Fitting a minibinder to a charged and aromatic site on a metallopeptidase

A surface that mixes aromatic rings with arginines and lysines poses two chemical problems at once: a binder must cover the rings while leaving the charges either paired or in water. The target here, a metallopeptidase from Actinomycetes, presented such a surface to a 74-residue minibinder. All structures were computer models, and every effect on binding was predicted from them rather than measured.

Target sequence: MGFSALEMWSTELGITVSVAPEPQNSDYESGLAQVEGHEWHVRTGRNTPSKPGAFVAFWQRGVGGQTQPFSDDGMNAGLLVFVRNDVRRGLFRFSAGHLAELGITAADGQPGKRGFRVYPSWCEGLNSQARAMQRAQSSAFEEY

Starting binder sequence: MRRIRRRIRRFIRRMRRRLRRLRRRPGITEADFIAAALTEYLAGDFGDDESSSDFTDDDQKLFESLLKKEFGLD

Backbone model:
């Protein structure tokens, strides 16, 4: 399994990273990365033809083998999501707190999600709900 | 609830060949098949365009039951 986006990004920043593949969500280049002394989940979003942005699978295996969201209280530093289109590339750095704000991780009062869409700055023509989500994600996003 | 059942049935119908191929993959477990199918459903566009924020645990149980019935898993 390759992590070419993570490797390119780390090279451009001049930092050393290490990554181990995760067993779930493999179609999304899933891994656990050590970045500057902190452990991050890593995914590469999948562009889909009929919807703007990219989809990210982000679930873990439950006791009975079923899918379930990640828990907020067990979250490490957060989640790195790499995205690209034909000519641009970017990264979302979602801290654990940001994931909780977005309702992605499970906690008291919120069930969490098994996957979600991300909307890089280059997404245009979004409906009002997607545009609100793009704004809610924007502080995590940077092109590189 | 009635609306999401319809969306799931549409997904299964349109993806039947792809799902059947996935199910026959060597070494795949029932849990892995269900998880992969669910991930494709969540990534896809089978109905009203609402973010994944409306997909509940009850919706997942329904998805699993309909998938198992269609492919003879239980």
């Amino acid at each position: 399994m390759g992590f070419s986006a993570l490797e390119m990004w780390s090279t451009e920043l001049g930092i050393t990273v290490s990554v181990a593949p995760e067993p779930q969500n493999s179609d999304y280049e899933s891994g656990l990365a050590q970045v500057e002394g902190h452990e991050w989940h890593v995914r590469t979003g999948r562009n889909t033809p009929s919807k703007p942005g990219a989809f990210v699978a982000f679930w873990q295996r439950g006791v009975g083998g079923q899918t379930q969201p990640f828990s907020d209280d067990g979250m490490n530093a957060g989640l790195l999501v790499f995205v690209r289109n034909d000519v641009r590339r970017g990264l979302f750095r979602f801290s654990a707190g940001h994931l909780a704000e977005l309702g992605i991780t499970a906690a008291d009062g919120q069930p969490g999600k098994r996957g979600f869409r991300v909307y890089p700055s280059w997404c245009e023509g979004l409906n009002s709900q997607a545009r609100a989500m793009q704004r809610a994600q924007s502080s995590a996003f940077e092109e590189y | 609830m009635r609306r999401i059942r319809r969306r799931i049935r549409r997904f299964i119908r349109r993806m039947r060949r792809r799902l059947r191929r996935l199910r026959r993959r060597p070494g795949i477990t029932e849990a892995d098949f269900i998880a992969a199918a669910l991930t494709e459903y969540l990534a896809g566009d089978f109905g009203d365009d609402e973010s994944s924020s409306d997909f509940t645990d009850d919706d997942q149980k329904l998805f699993e039951s309909l998938l198992k019935k269609e492919f003879g898993l239980d």

The binder's second helix supplied most of the starting interface. Its A35, T39, L42 and A43 lay against the target's aromatic W59, Y28 and F55, while its D32 and E40 formed salt bridges with target R61 and R46. The following loop reached target K51, and D57 in the third helix paired with target R114. Each mutant was made by swapping binder residues in the current lead, initially this design.

The first mutant, G44I, left predicted binding about the same. The loop glycine had made a backbone hydrogen bond to target K51, which isoleucine only grazed, suggesting that this bond was dispensable.

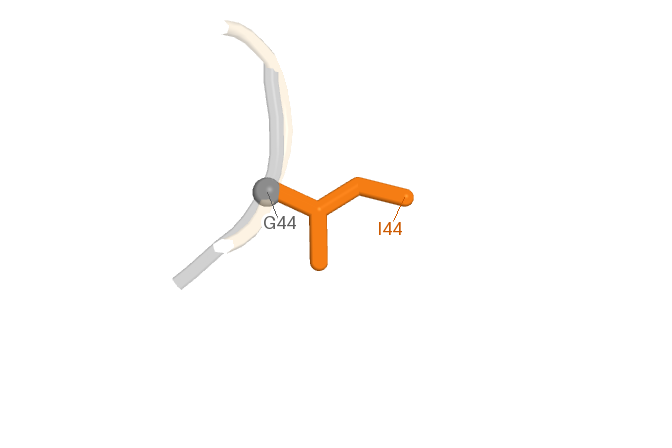
The G44I swap, with the old residue gray and the new one orange; target residues, blue in close-ups, are too distant to appear here. Here and below, any dashes link polar atoms that lie close in one sampled model; the discussion ignores those that don't recur across predictions.

With A35L, the modelled interaction became far weaker. Leucine still rested on target W59, but binder A31, L38 and T39 lost, respectively, a hydrogen bond to target R61, packing on T67 and a hydrogen bond to W59. The larger side chain probably kept the helix from seating closely.

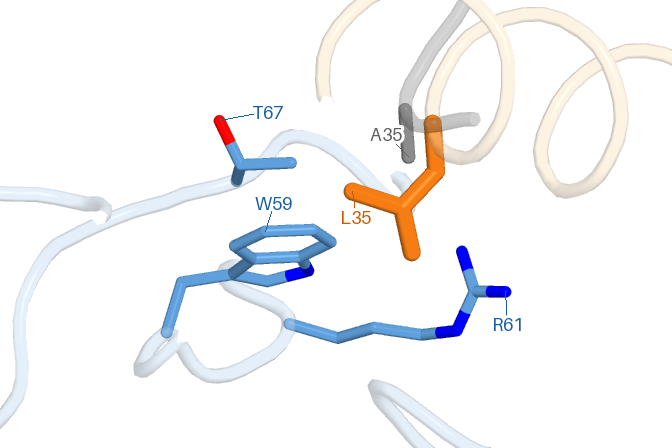
A35L beside target W59, R61 and T67.

A35Y+E40Q+A43V was predicted to diminish binding sharply. No reliable bound arrangement emerged, so the new contacts could not be read. Enlarging two alanines that faced target rings and neutralizing a salt-bridging glutamate could each have contributed.

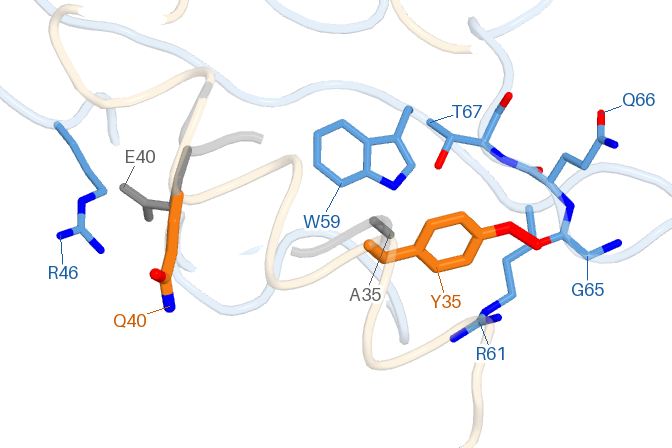
A35Y and E40Q with target residues including R46, W59 and R61.

L38F+E40Y+E64K weakened the modelled interaction. Binder position 38 exchanged packing on target T67 for R114, and tyrosine at 40 found no steady partner in place of target R46. Position 64, in the third helix, still only brushed target Q66. The lost salt bridge was a plausible cause, though not an isolated one.

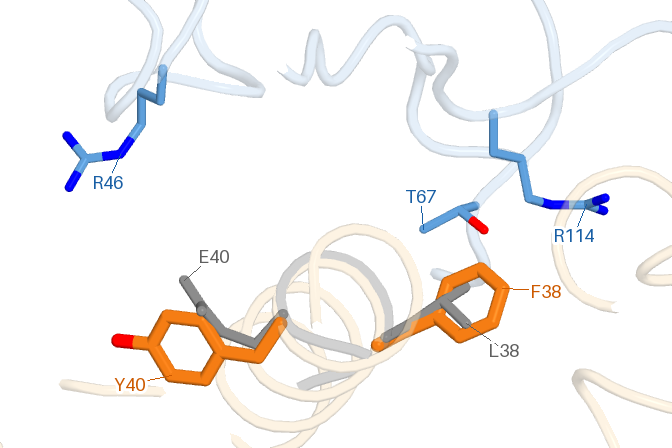
L38F and E40Y with target R46, T67 and R114.

S53L made little difference to predicted binding. Like serine, leucine at this loop position scarcely reached target K113, so its added hydrophobic surface apparently had little to cover. The starting design remained the current lead.

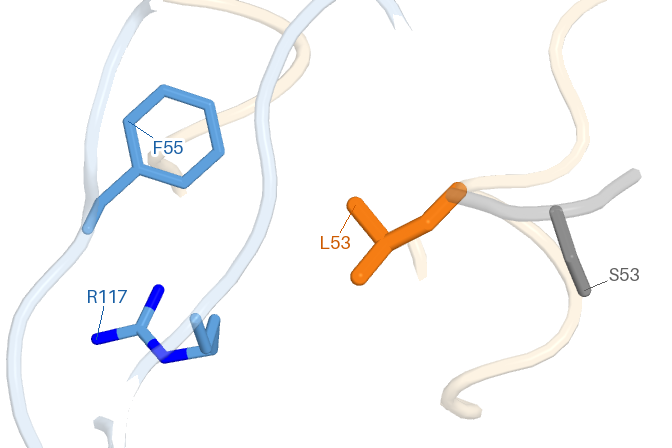
S53L with target F55 and R117, the old binder superimposed on the new pose.

For A35I+T39S+A43D, the modelled interaction was much weaker, and the binder could not be placed with confidence. All three positions had faced aromatic target residues. Crowding at W59, reduced packing on Y28 and a charge pressed against F55 were all possible explanations.

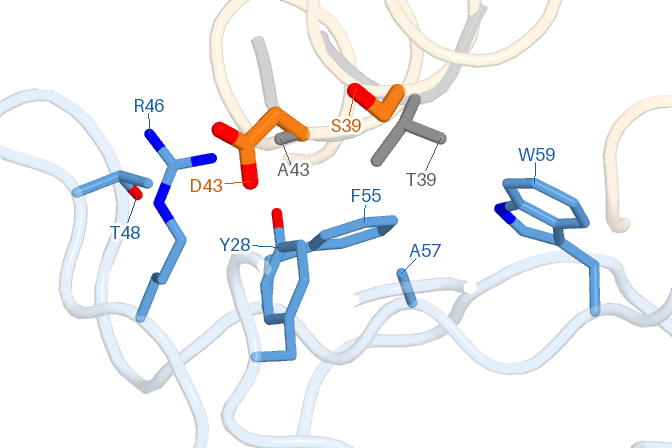
A43D and T39S, overlaid on the earlier pose, near target Y28, F55 and W59.

S53D was predicted to boost binding, and this mutant became the current lead. Aspartate still only skirted target K113, but binder D45 moved from target K51 to pack against T48 and hydrogen-bond to the S50 backbone. Since leucine had offered no benefit, the negative charge may have helped, through longer-range attraction to this basic surface or by repositioning the loop.

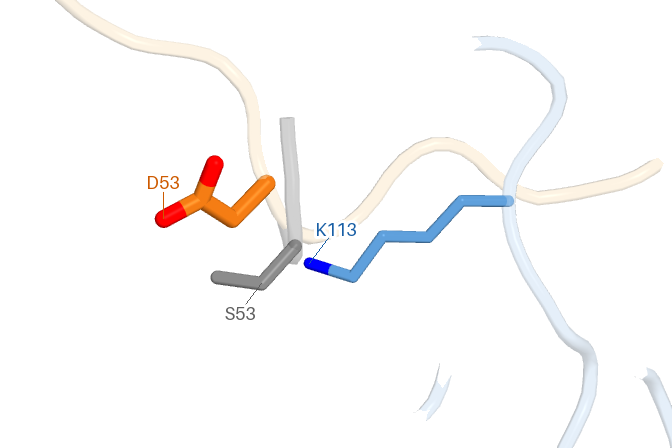
S53D near target K113.

A31I+A43P+D53S made the modelled interaction far weaker. Position 31 traded its backbone hydrogen bond to target R61 for packing on G65. Proline kept alanine's contacts, yet binder T39 lost target Y28 and binder E40 lost target R46. Proline may have distorted the helix, although the mutant also undid the helpful swap at 53.

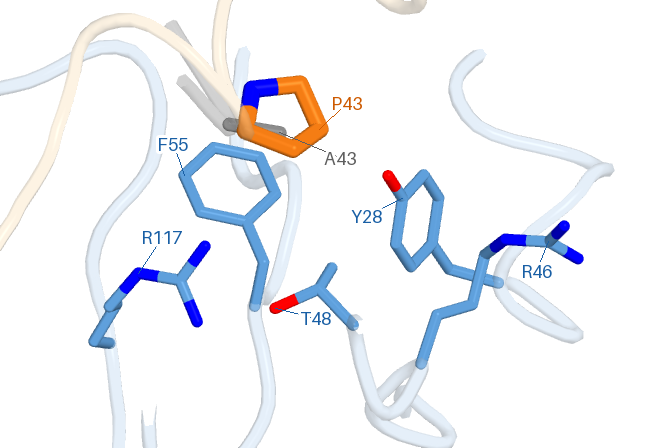
A43P among target Y28, R46, T48, F55 and R117.

A large drop in predicted binding followed A35W+D45H+D48E. Tryptophan lay against target W59 and R61, but the binder shifted, and its A31 and D32 lost their polar links to R61. In the loop, H45 gave up target T48 and S50, and E48 had no steady partner. Bulk at 35 was again a suspect, alongside the loss of D45.

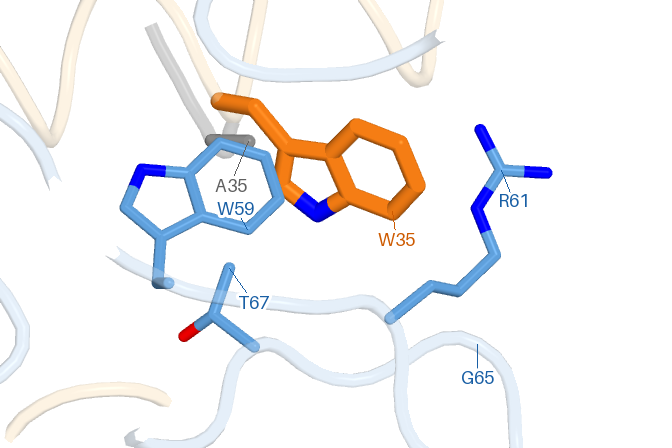
A35W with target W59, R61, G65 and T67.

T39N+L42K+D45F was predicted to diminish binding greatly and yielded no dependable pose. The original residues had hydrogen-bonded to target W59, packed against F55 and R114, and hydrogen-bonded to S50, respectively. A lysine near target R114 might have been repelled, but the three effects could not be separated.

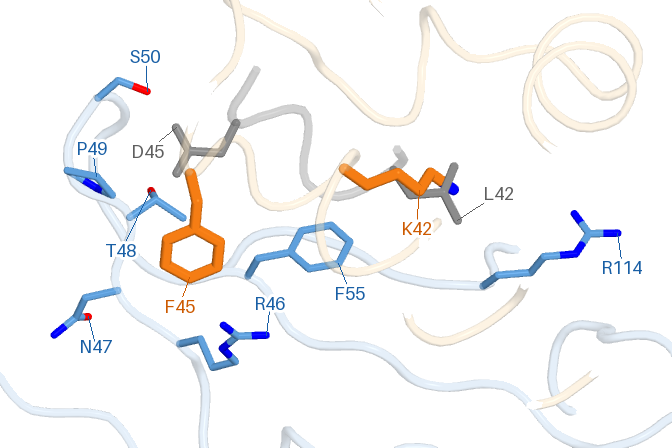
D45F and L42K with target residues including T48, S50, F55 and R114.

The modelled interaction held roughly steady with L42Q+A43S+E64I. Glutamine kept target R114 but lost target F55, serine preserved alanine's contacts, and isoleucine settled against target Q66. Gains and losses, here and elsewhere, may have cancelled. The S53D mutant stayed the current lead.

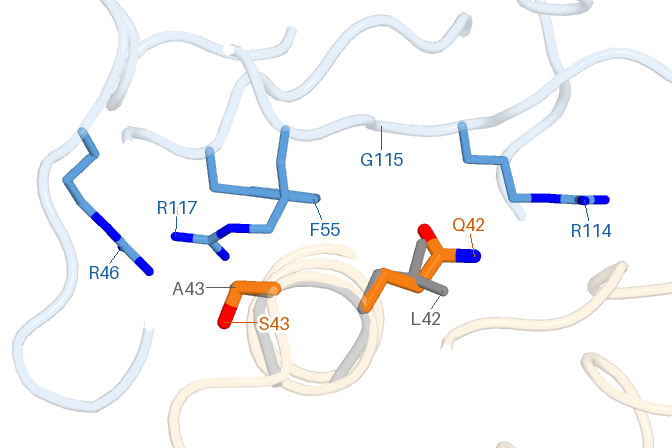
A43S and L42Q near target F55, R114 and R117.

With A31E+L38M+D54N, the modelled interaction grew stronger, and all three swaps joined S53D in the current lead. Glutamate kept the backbone hydrogen bond to target R61 and added packing against it. Where leucine had rested on target T67 alone, flexible methionine also reached W59 and R114. Position 54 still had no steady contact, although the binder's neighboring F55 gained a backbone hydrogen bond to target R114. Broader packing was a likely explanation, but no single swap could be credited.

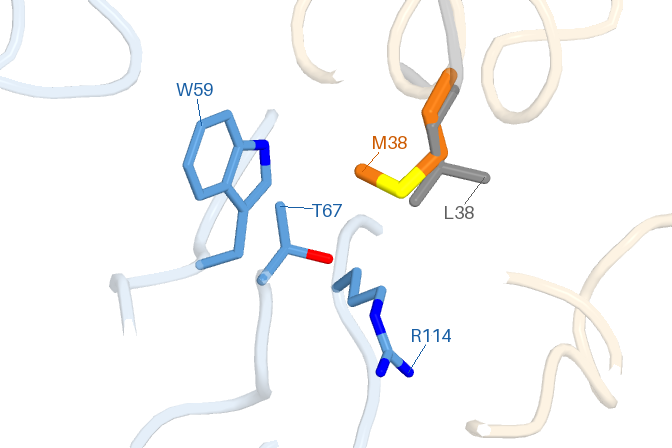
L38M with target W59, T67 and R114.

T56R had essentially no effect on predicted binding and was not kept. The loop threonine had only grazed target R114, and arginine instead lay against target P111, a contact that seemed to add little.

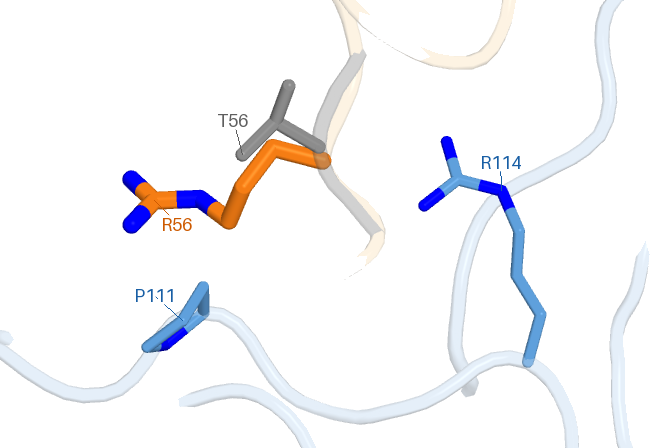
T56R beside target P111 and R114.

A43G was predicted to diminish binding. Alanine had packed against target F55 and made a backbone hydrogen bond to R117, whereas glycine hardly reached either, and binder L42 slipped off target R114. The methyl group probably both filled a small space and steadied the end of the helix.

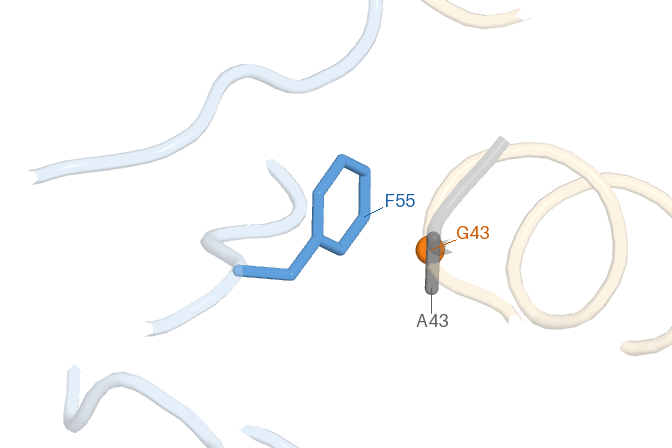
A43G next to target F55.

M38K left the modelled interaction far weaker, with no trustworthy placement of the binder. Lysine resembles methionine in length and flexibility, so the likely problem was its positive charge, introduced into a space bordered by target W59, T67 and the already positive R114.

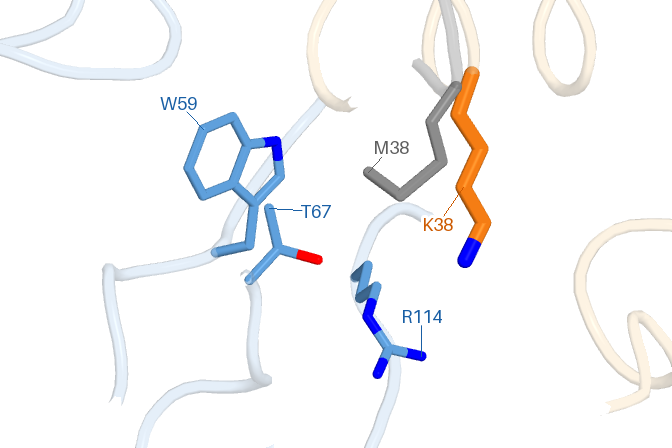
M38K with target W59, T67 and R114.

E40G weakened the modelled interaction. Glycine removed an unfavorable approach to target D27, but also the salt bridge to R46, and binder D45 lost its hydrogen bonds to target S50. The bridge apparently outweighed the repulsion, although glycine may also have loosened the helix.

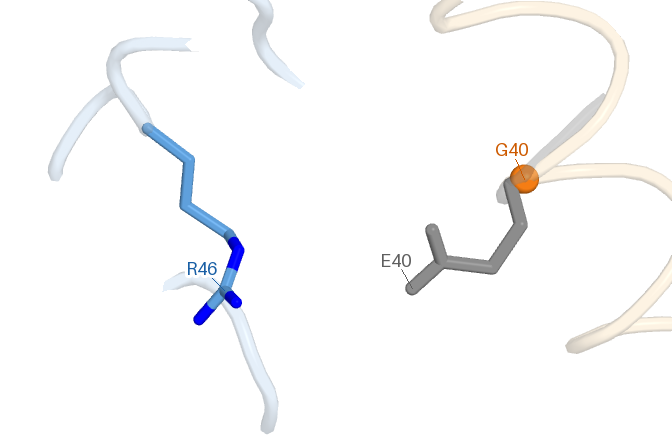
E40G near target R46.

The best design overall was therefore A31E+L38M+S53D+D54N. Its interface was modelled with confidence, and its predicted binding was far stronger than that of the starting design.

Final binder sequence: MRRIRRRIRRFIRRMRRRLRRLRRRPGITEEDFIAAAMTEYLAGDFGDDESSDNFTDDDQKLFESLLKKEFGLD

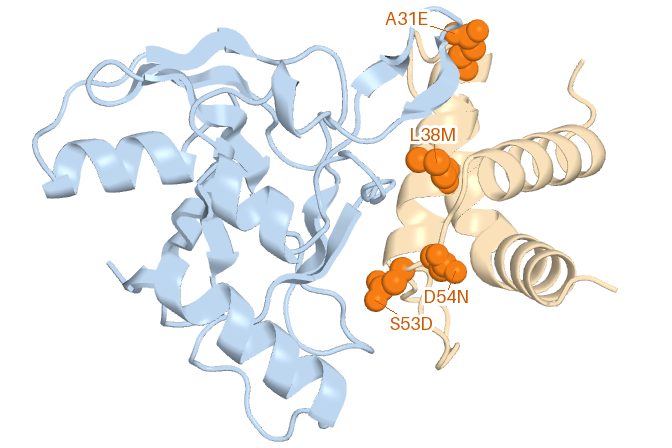
The final complex, with the target pale blue, the binder pale orange and the side chains changed from the start as orange spheres.

For this target, the predictions favored a helix seated closely on the aromatic residues and flanked by acidic side chains. At the binder's center, that meant alanine at 35 against target W59, threonine at 39 between target Y28 and W59, and alanine at 43 against target F55, with serine at 43 tolerated in one combination. Binder position 38 appeared to suit a flexible, uncharged side chain such as methionine. Around this core, the favored design paired binder E31 and D32 with target R61, E40 with target R46, D45 with target S50 and D57 with target R114, and placed aspartate at 53 near target K113. Binder positions 44 and 56 accepted the swaps tried without benefit. The predictions argued against bulk at 35, positive charge at 38, loss of the acid at 40 and glycine at 43, and, less certainly because they came with other swaps, against valine, aspartate or proline at 43.